# Side-chain requirements for a minibinder against a bacterial four-helix bundle protein

The site on this bacterial four-helix bundle protein posed a problem of mixed chemistry. Exposed leucines and isoleucines lay among glutamates and arginines, so a partner had to cover nonpolar surface while accommodating charges that are costly to remove from water.

Target sequence: MDLVEMVYRLTEELPASERWGLTSQMRKAAVSVPSNIAEGYGRKATGEYRHHLSIGRASLLELETQVILSQRLGYFRQGEVDAVLNQVQDISKMLSSLVSKLR

Starting minibinder, 86 residues: SIKKREKKKLKKLLKLTIKYLKKKGSKKSKQEIKYLKEALKILDGDLDKKKIDKIKKEVEDAGKYSQLIRANFDKAFVIADIMDDQ

A model of the two together, with the target as the first chain:
């Protein structure tokens, strides 16, 4: 299951009061990840590619913070958060490896 | 600039995280708040490599016990790396 789909399903668990807060912010961060990877892939210069991958990784870490915070606030059932966090960690490892190879 | 925008987003996220943790009031949340305030100081202050490296080592140990601390500091360090590449 792709990260964006996971986050959209997870944020359905958030209360309506967070619709314009955590729900909106988490979904925006999730979409930013593949957008920056795709943008970087289209770049010819290694520095530009690495730059977009770093922005994508920053968005991924922002999402991770929001998921952990939402869990601490009691918004999620325990098992659903773990799947998202595992996917976040997997993508983070992949991005770190790609960035290191571009140096 | 993109770097300035990402810095503003992180500052906003850190302040919001601290606000929510203050409502909890636990020993773990109070300790987490201390580290998150250090992250704000990194973003507001000079990005001196020696100071950042010292903070990275201190946070690595604390991050073993709190994913929230690790995630926030990892993002701060990624943003610092973006700023250095220009």
């Amino acid at each position: 299951m792709d990260l964006v789909e996971m986050v959209y399903r997870l944020t359905e668990e958030l209360p309506a009061s967070e619709r314009w807060g955590l729900t909106s912010q988490m979904r925006k961060a999730a979409v930013s990840v593949p957008s920056n990877i795709a943008e970087g892939y289209g770049r010819k210069a290694t520095g530009e590619y690495r730059h977009h991958l770093s922005i994508g990784r920053a968005s991924l870490l922002e999402l991770e913070t929001q998921v952990i915070l939402s869990q601490r606030l009691g918004y999620f059932r325990q098992g659903e958060v773990d799947a998202v966090l595992n996917q976040v960690q997997d993508i983070s490892k992949m991005l770190s490896s790609l960035v290191s190879k571009l140096r | 600039s993109i770097k300035k925008r990402e810095k503003k987003k992180l500052k906003k996220l850190l302040k919001l995280t601290i606000k929510y943790l203050k409502k909890k009031g636990s020993k773990k949340s109070k300790q987490e708040i201390k580290y998150l305030k250090e992250a704000l100081k990194i973003l507001d202050g000079d990005l001196d490599k020696k100071k950042i490296d010292k903070i990275k080592k201190e946070v690595e140990d604390a991050g073993k016990y709190s994913q929230l601390i690790r995630a926030n500091f990892d993002k701060a360090f990624v943003i610092a790396d973006i700023m250095d590449d220009q």

All structures and mutational effects came from computation, not from experiment. Each variant was built on and compared with the baseline, the best design up to that point. Mutations always refer to the binder.

## Gln67 to Arg, Ala71 to Val, Asn72 to Pro, Asp74 to Lys

Predicted binding was much stronger, and this variant became the baseline. The starting design had no reliable placement, but helix 4 now docked. Arg67 formed a salt bridge with target Glu64 and leaned on Ile68, while Val71 covered target Leu61, Glu64 and Thr65. Lys74 also met target Leu61, and Pro72 grazed Thr65. No single mutation could be credited.

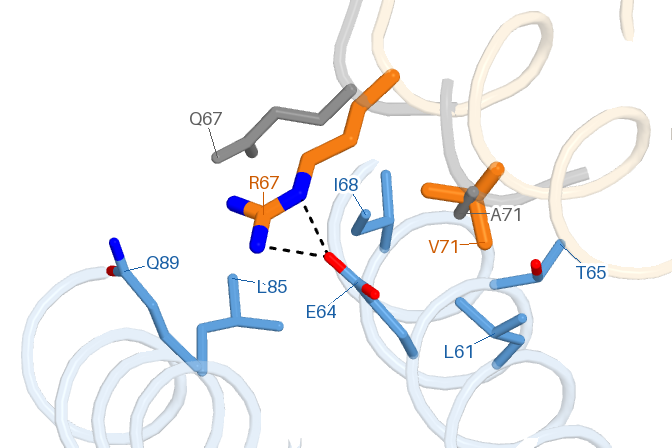
Ala71 to Val and Gln67 to Arg (old side chains gray, new orange), with target Leu61, Glu64, Thr65 and Ile68 in blue. Only one of the repeated predictions is pictured each time, with dashes for its possible hydrogen bonds; the description keeps to bonds found in a majority of the models.

## Ile55 to Val, Lys75 to Ala

This pair was predicted to be beneficial and was kept. On helix 4, Lys75 had lain against target Ala58, Leu61 and Glu62, pairing with the last, whereas Ala75 touched only Leu61. Binder position 55, on helix 3, stayed outside the interface. The contacts did not explain the gain.

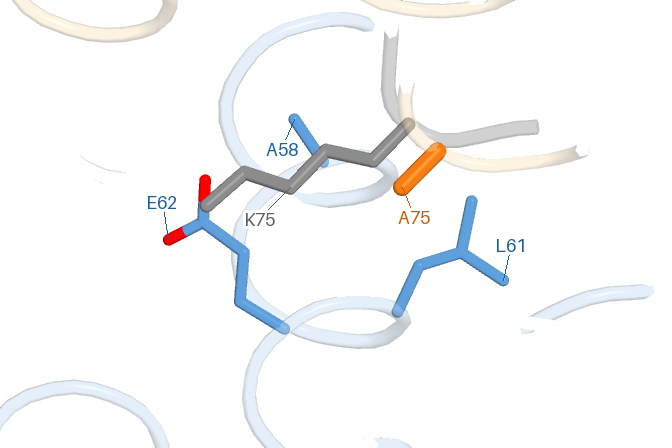
Lys75 to Ala, with target Ala58, Leu61 and Glu62.

## Ser29 to Arg, Glu32 to Leu, Val71 to Ala

The variant was computed to be highly unfavorable and was discarded. It could no longer be placed reliably. Helix 2 gave up the Glu32 salt bridge to target Arg72 and gained a potentially repulsive arginine nearby, while Ala71 probably covered less of target Leu61 and Ile68 than valine had.

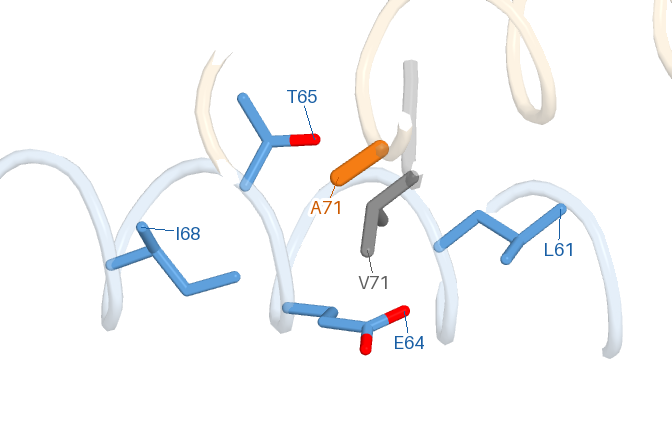
Val71 to Ala, with target Leu61, Glu64, Thr65 and Ile68.

## Ile2 to Glu, Leu16 to Gln, Pro72 to Val

These mutations were expected to enhance affinity and were carried forward. On helix 1, Glu2 replaced packing against target His51 and Ile55 with a hydrogen bond to His51, and binder Lys3 and Glu6 took over that packing. Gln16 just reached target Gln25. Val72 touched target Thr65 less than proline had, but restored a backbone NH that may have steadied helix 4.

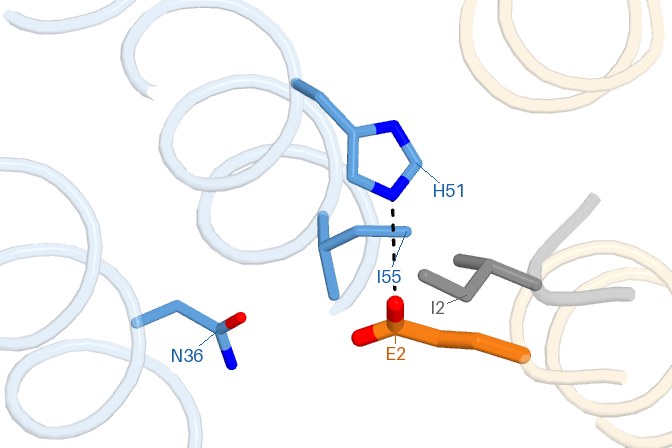
Ile2 to Glu, with target His51 and Ile55.

## Lys12 to Arg, Ser66 to Asp, Ala75 to Lys

Predicted binding was weaker, so the baseline stood. Loop residue Asp66 gained a salt bridge to target Arg72, Lys75 hydrogen-bonded to the backbone of target Ala58, and Arg12 made no lasting contact. However, binder Ile79 and Ile82 lost their packing against target Ala58 and Ser54, suggesting a poorer fit at the end of helix 4.

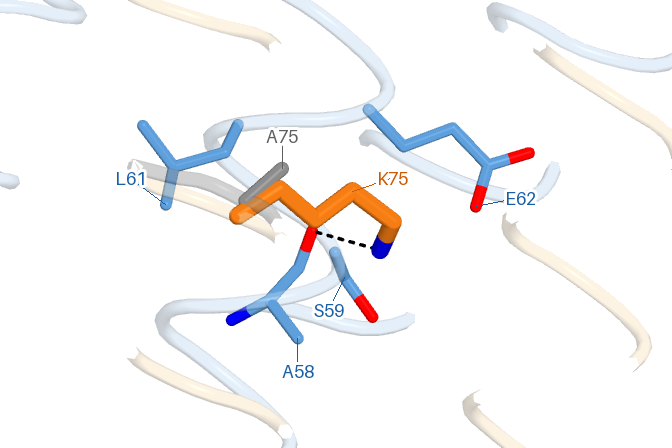
Ala75 to Lys, with target Ala58, Leu61 and Glu62.

## Glu6 to Asn, Lys28 to His, Glu32 to Asn, Arg67 to Glu

This set was predicted to be strongly deleterious and was dropped. No dependable binding mode remained. Glu32 and Arg67 had paired with target Arg72 and Glu64, respectively. Removing both partners and placing an acid opposite Glu64 plausibly spoiled the charge match.

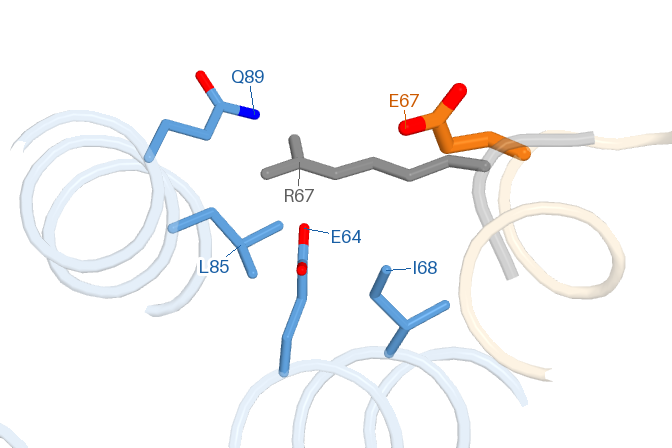
Arg67 to Glu, with target Glu64, Ile68 and Leu85.

## Glu6 to Tyr, Arg67 to Ile, Val71 to Gln

The combination was expected to reduce affinity and was not kept. Tyr6 moved from target Ile55 to Ala58 and Glu62, and Gln71 hydrogen-bonded to target Thr65 but left Leu61. Ile67 retained target Ile68 but could not pair with Glu64. The binder shifted, and helix 1 lost contacts with target His51.

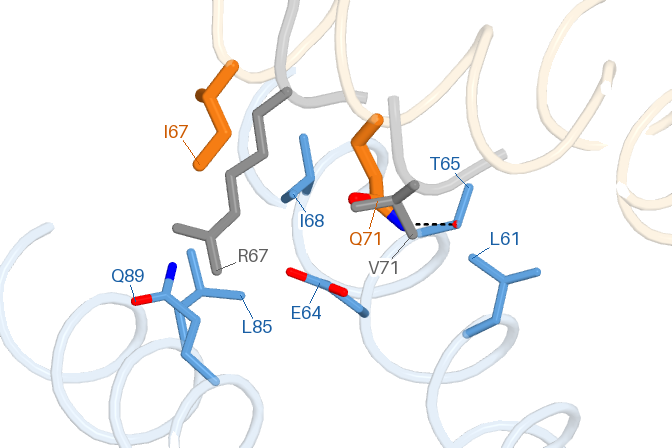
Val71 to Gln and Arg67 to Ile, with target Leu61, Glu64, Thr65 and Ile68.

## Leu10 to Val, Val71 to Leu

These mutations were predicted to be neutral, leaving the baseline unchanged. Val10, on helix 1, sat more closely against target Glu62, while Leu71 held target Glu64 and Thr65 but lost Leu61. Conserving aliphatic character may have made the exchange tolerable.

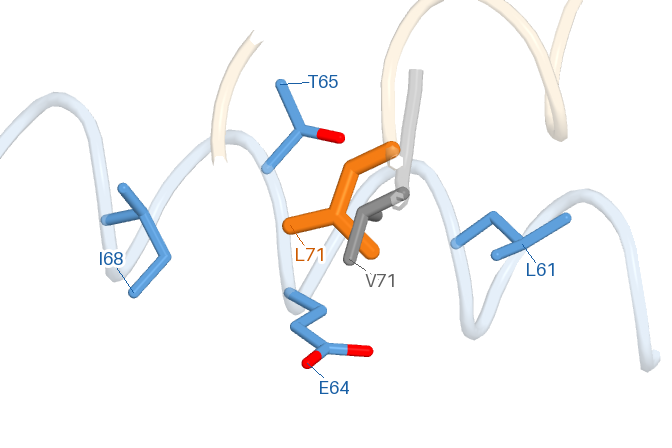
Val71 to Leu, with target Leu61, Glu64 and Thr65.

## Lys12 to Arg, Lys24 to Val, Lys28 to Gln, Ile79 to Val

This variant was computed to be favorable and became the baseline. Val24, on helix 1, settled against target Arg72 and Leu73, which lysine had only brushed. Gln28, on helix 2, removed a positive charge beside that arginine, probably easing repulsion. Binder Gln16 and Tyr20 gained contacts, the former with target Gln66 and the latter with Glu18 and Leu22. Val79 drew back from target Ala58, and Arg12 remained unengaged.

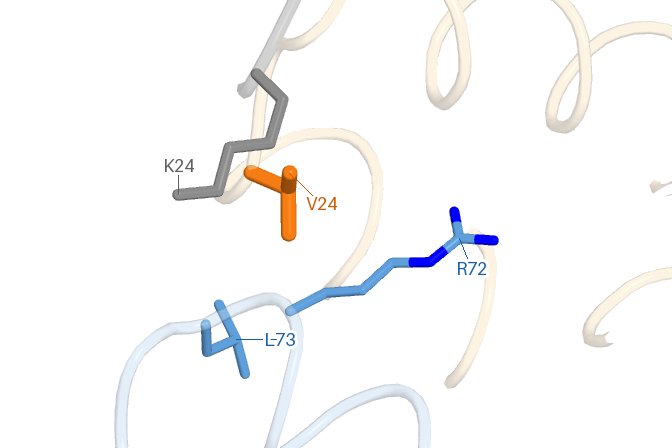
Lys24 to Val, with target Arg72 and Leu73.

## Tyr20 to Trp, Val71 to Asn, Ile82 to Trp, Asp85 to Glu

Predicted binding was far weaker, and the variant was set aside. Trp20 kept the hydrogen bond to target Glu18 but traded Leu73 for Gly21 and Gln25, perhaps displacing binder Gln16, whose hydrogen bonds disappeared. Asn71 bonded to target Glu64 but put a polar group against Leu61. Trp82 left target Ser54 and Ile55 for His51, and Glu85 lost the loop's salt bridge to target Arg50.

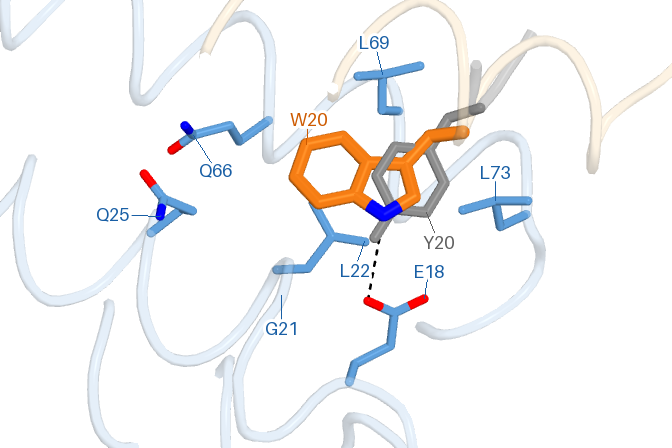
Tyr20 to Trp, with target Glu18, Gly21, Leu22, Gln25 and Leu69.

## Glu6 to Met, Glu32 to Ala, Val71 to Trp, Asp85 to Glu

These mutations were expected to reduce affinity sharply and were rejected. Ala32 could not pair with target Arg72, and Trp71, apparently too bulky for the valine site, moved from target Leu61 and Glu64 to Ile68 and Arg72. Met6 only skimmed target Ile55 and Ala58. Here Glu85 preserved the bridge to target Arg50.

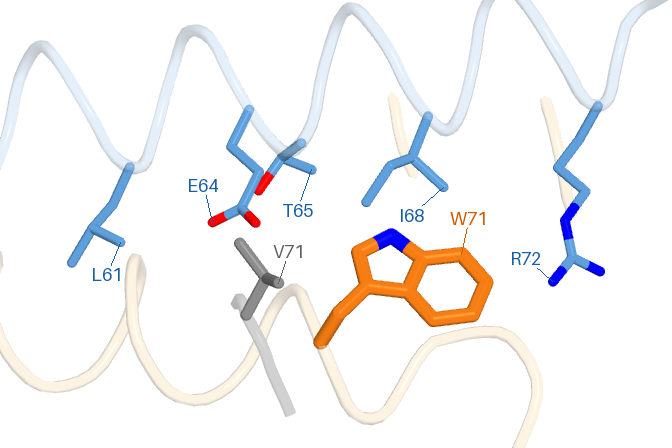
Val71 to Trp, with target Leu61, Glu64, Ile68 and Arg72.

## Lys4 to Gln, Val72 to Pro, Ala75 to Lys

The result was computed to be very unfavorable, and the baseline was retained. Pro72 and Lys75 both touched target Leu61, while Gln4 stayed uninvolved. Binder Arg67 and Leu68 lost target Leu85 and Arg72, respectively, hinting at a disturbed helix 4. Both proline and lysine had been compatible with docking earlier, so the size of the loss was not fully explained.

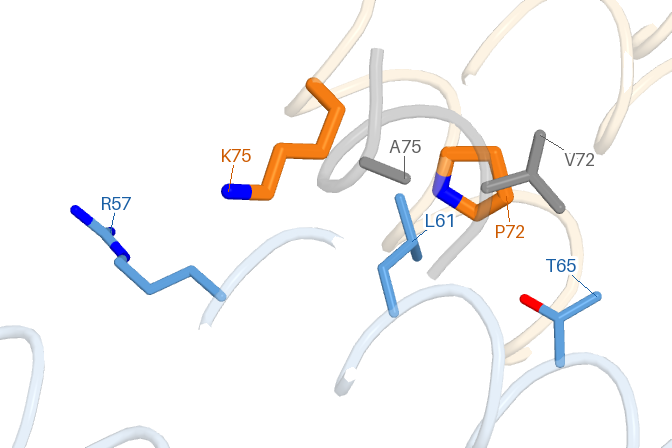
Ala75 to Lys and Val72 to Pro, with target Arg57, Leu61 and Thr65.

## Glu2 to Ile, Gln28 to Lys, Val55 to Ile, Ala75 to Tyr

Predicted binding was essentially unchanged, and the variant was not adopted. Tyr75 spread over target Ala58, Leu61 and Glu62, so a large side chain could fit there. Its added packing may have offset the return of a positive charge, Lys28, beside target Arg72. Ile2 exchanged the hydrogen bond to target His51 for contact with target Ile55.

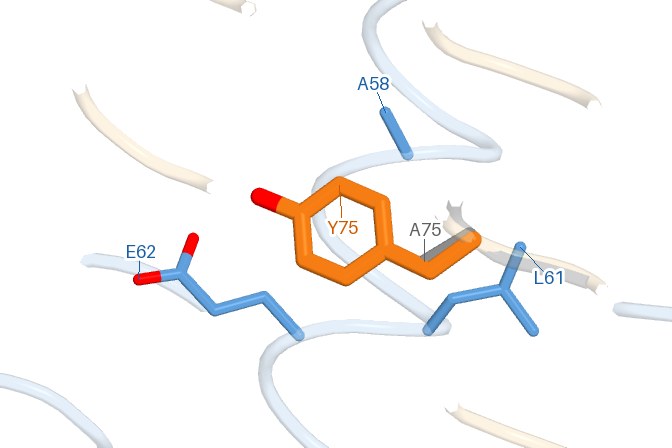
Ala75 to Tyr, with target Ala58, Leu61 and Glu62.

## Glu2 to Val, Thr17 to Val, Gln28 to Glu, Glu60 to Lys

This set was predicted to be deleterious and was discarded. Val2 lost the hydrogen bond to target His51 without the substitute packing that isoleucine had offered, a possible cause. Val17 still rested on target Leu69, and Lys60, on helix 3, made no stable contact. A new salt bridge from Glu28 to target Arg72 did not rescue the variant.

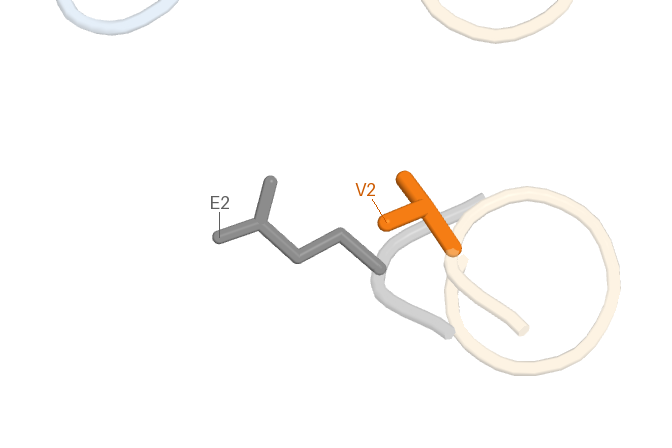
Glu2 to Val, with the old binder superposed on the new pose and no target residue near enough to draw.

## Glu6 to Asn, Gln28 to Leu, Leu68 to Trp

A large reduction in affinity was expected, so the baseline stood. The binder no longer docked convincingly. Leu68, on helix 4, had nestled among target Thr65, Ile68, Leu69 and Arg72, where an indole was probably too large. Replacing Glu6, which had lain on target Ile55, or Gln28 may also have contributed.

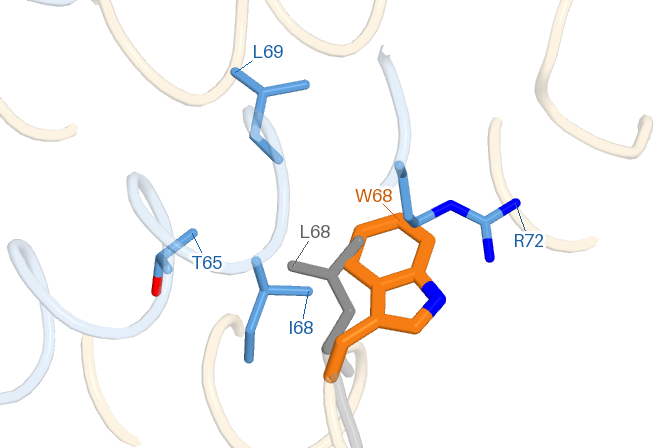
Leu68 to Trp, with target Thr65, Ile68, Leu69 and Arg72.

## Glu2 to Gln, Leu13 to Phe, Leu68 to Phe, Lys74 to Phe

The variant was computed to be strongly unfavorable and was not kept. Each phenylalanine retained its predecessor's partners, yet helix 1 lost contacts with target Ile55, Gln66 and Leu69, and Gln2 no longer held target His51. The rigid rings may have propped the surfaces apart.

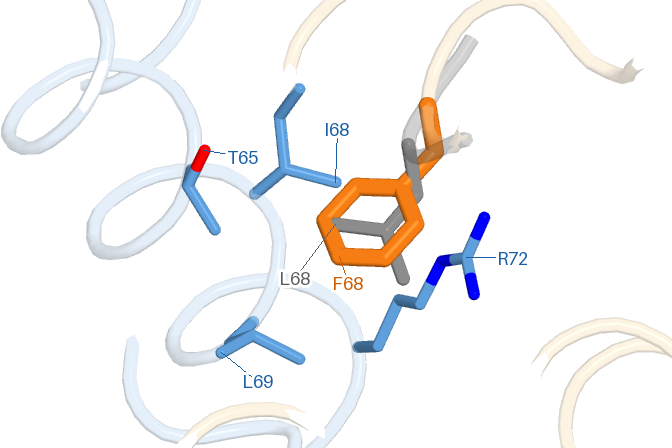
Leu68 to Phe, with target Thr65, Ile68, Leu69 and Arg72.

## The final design and what the predictions favored

The best design was the variant that introduced Arg12, Val24, Gln28 and Val79. It also carried Glu2, Gln16, Val55, Arg67, Val71, Val72, Lys74 and Ala75. Its interface was modelled with confidence, and predicted binding was far stronger than at the start.

Final sequence: SEKKREKKKLKRLLKQTIKYLKKVGSKQSKQEIKYLKEALKILDGDLDKKKIDKVKKEVEDAGKYSRLIRVVFKAAFVVADIMDDQ

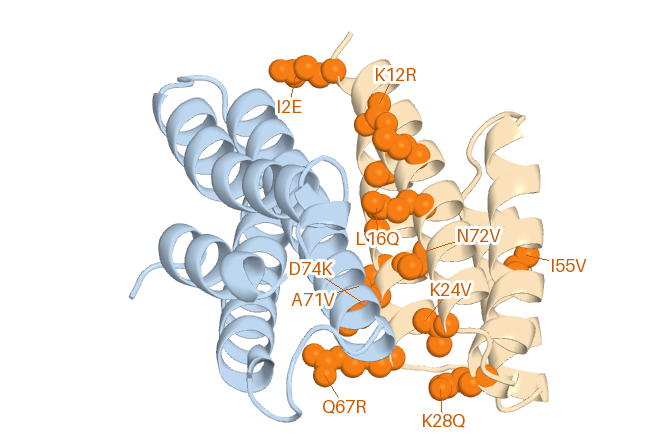
The final complex, with the target pale blue, the binder pale orange and side chains that differ from the start as orange spheres.

The predictions favored a center of moderately sized aliphatic side chains, although grouped mutations left individual roles inferred. On helix 4, Leu68, Val71, Ala75, Val78 and Ile82 followed the target strip running from Leu69 through Leu61 to Ile55. On helix 1, Leu13 met target Glu62 and Thr65, while Thr17, Tyr20, Leu21 and Val24 together covered target Leu69 and Leu73.

Around this center, the models preferred complementary polar groups. Binder Glu32, Arg67 and Asp85 paired with target Arg72, Glu64 and Arg50, respectively. Hydrogen bonds joined Glu2 to target His51, Gln16 to target Gln25 and Gln66, and Tyr20 to target Glu18.

The predictions argued against removing the charges at binder positions 32 and 67, and against aromatics at 68, lysine at 75, and tiny, polar or very bulky residues at 71. An extra salt bridge was no assurance of stronger predicted binding when other contacts were lost.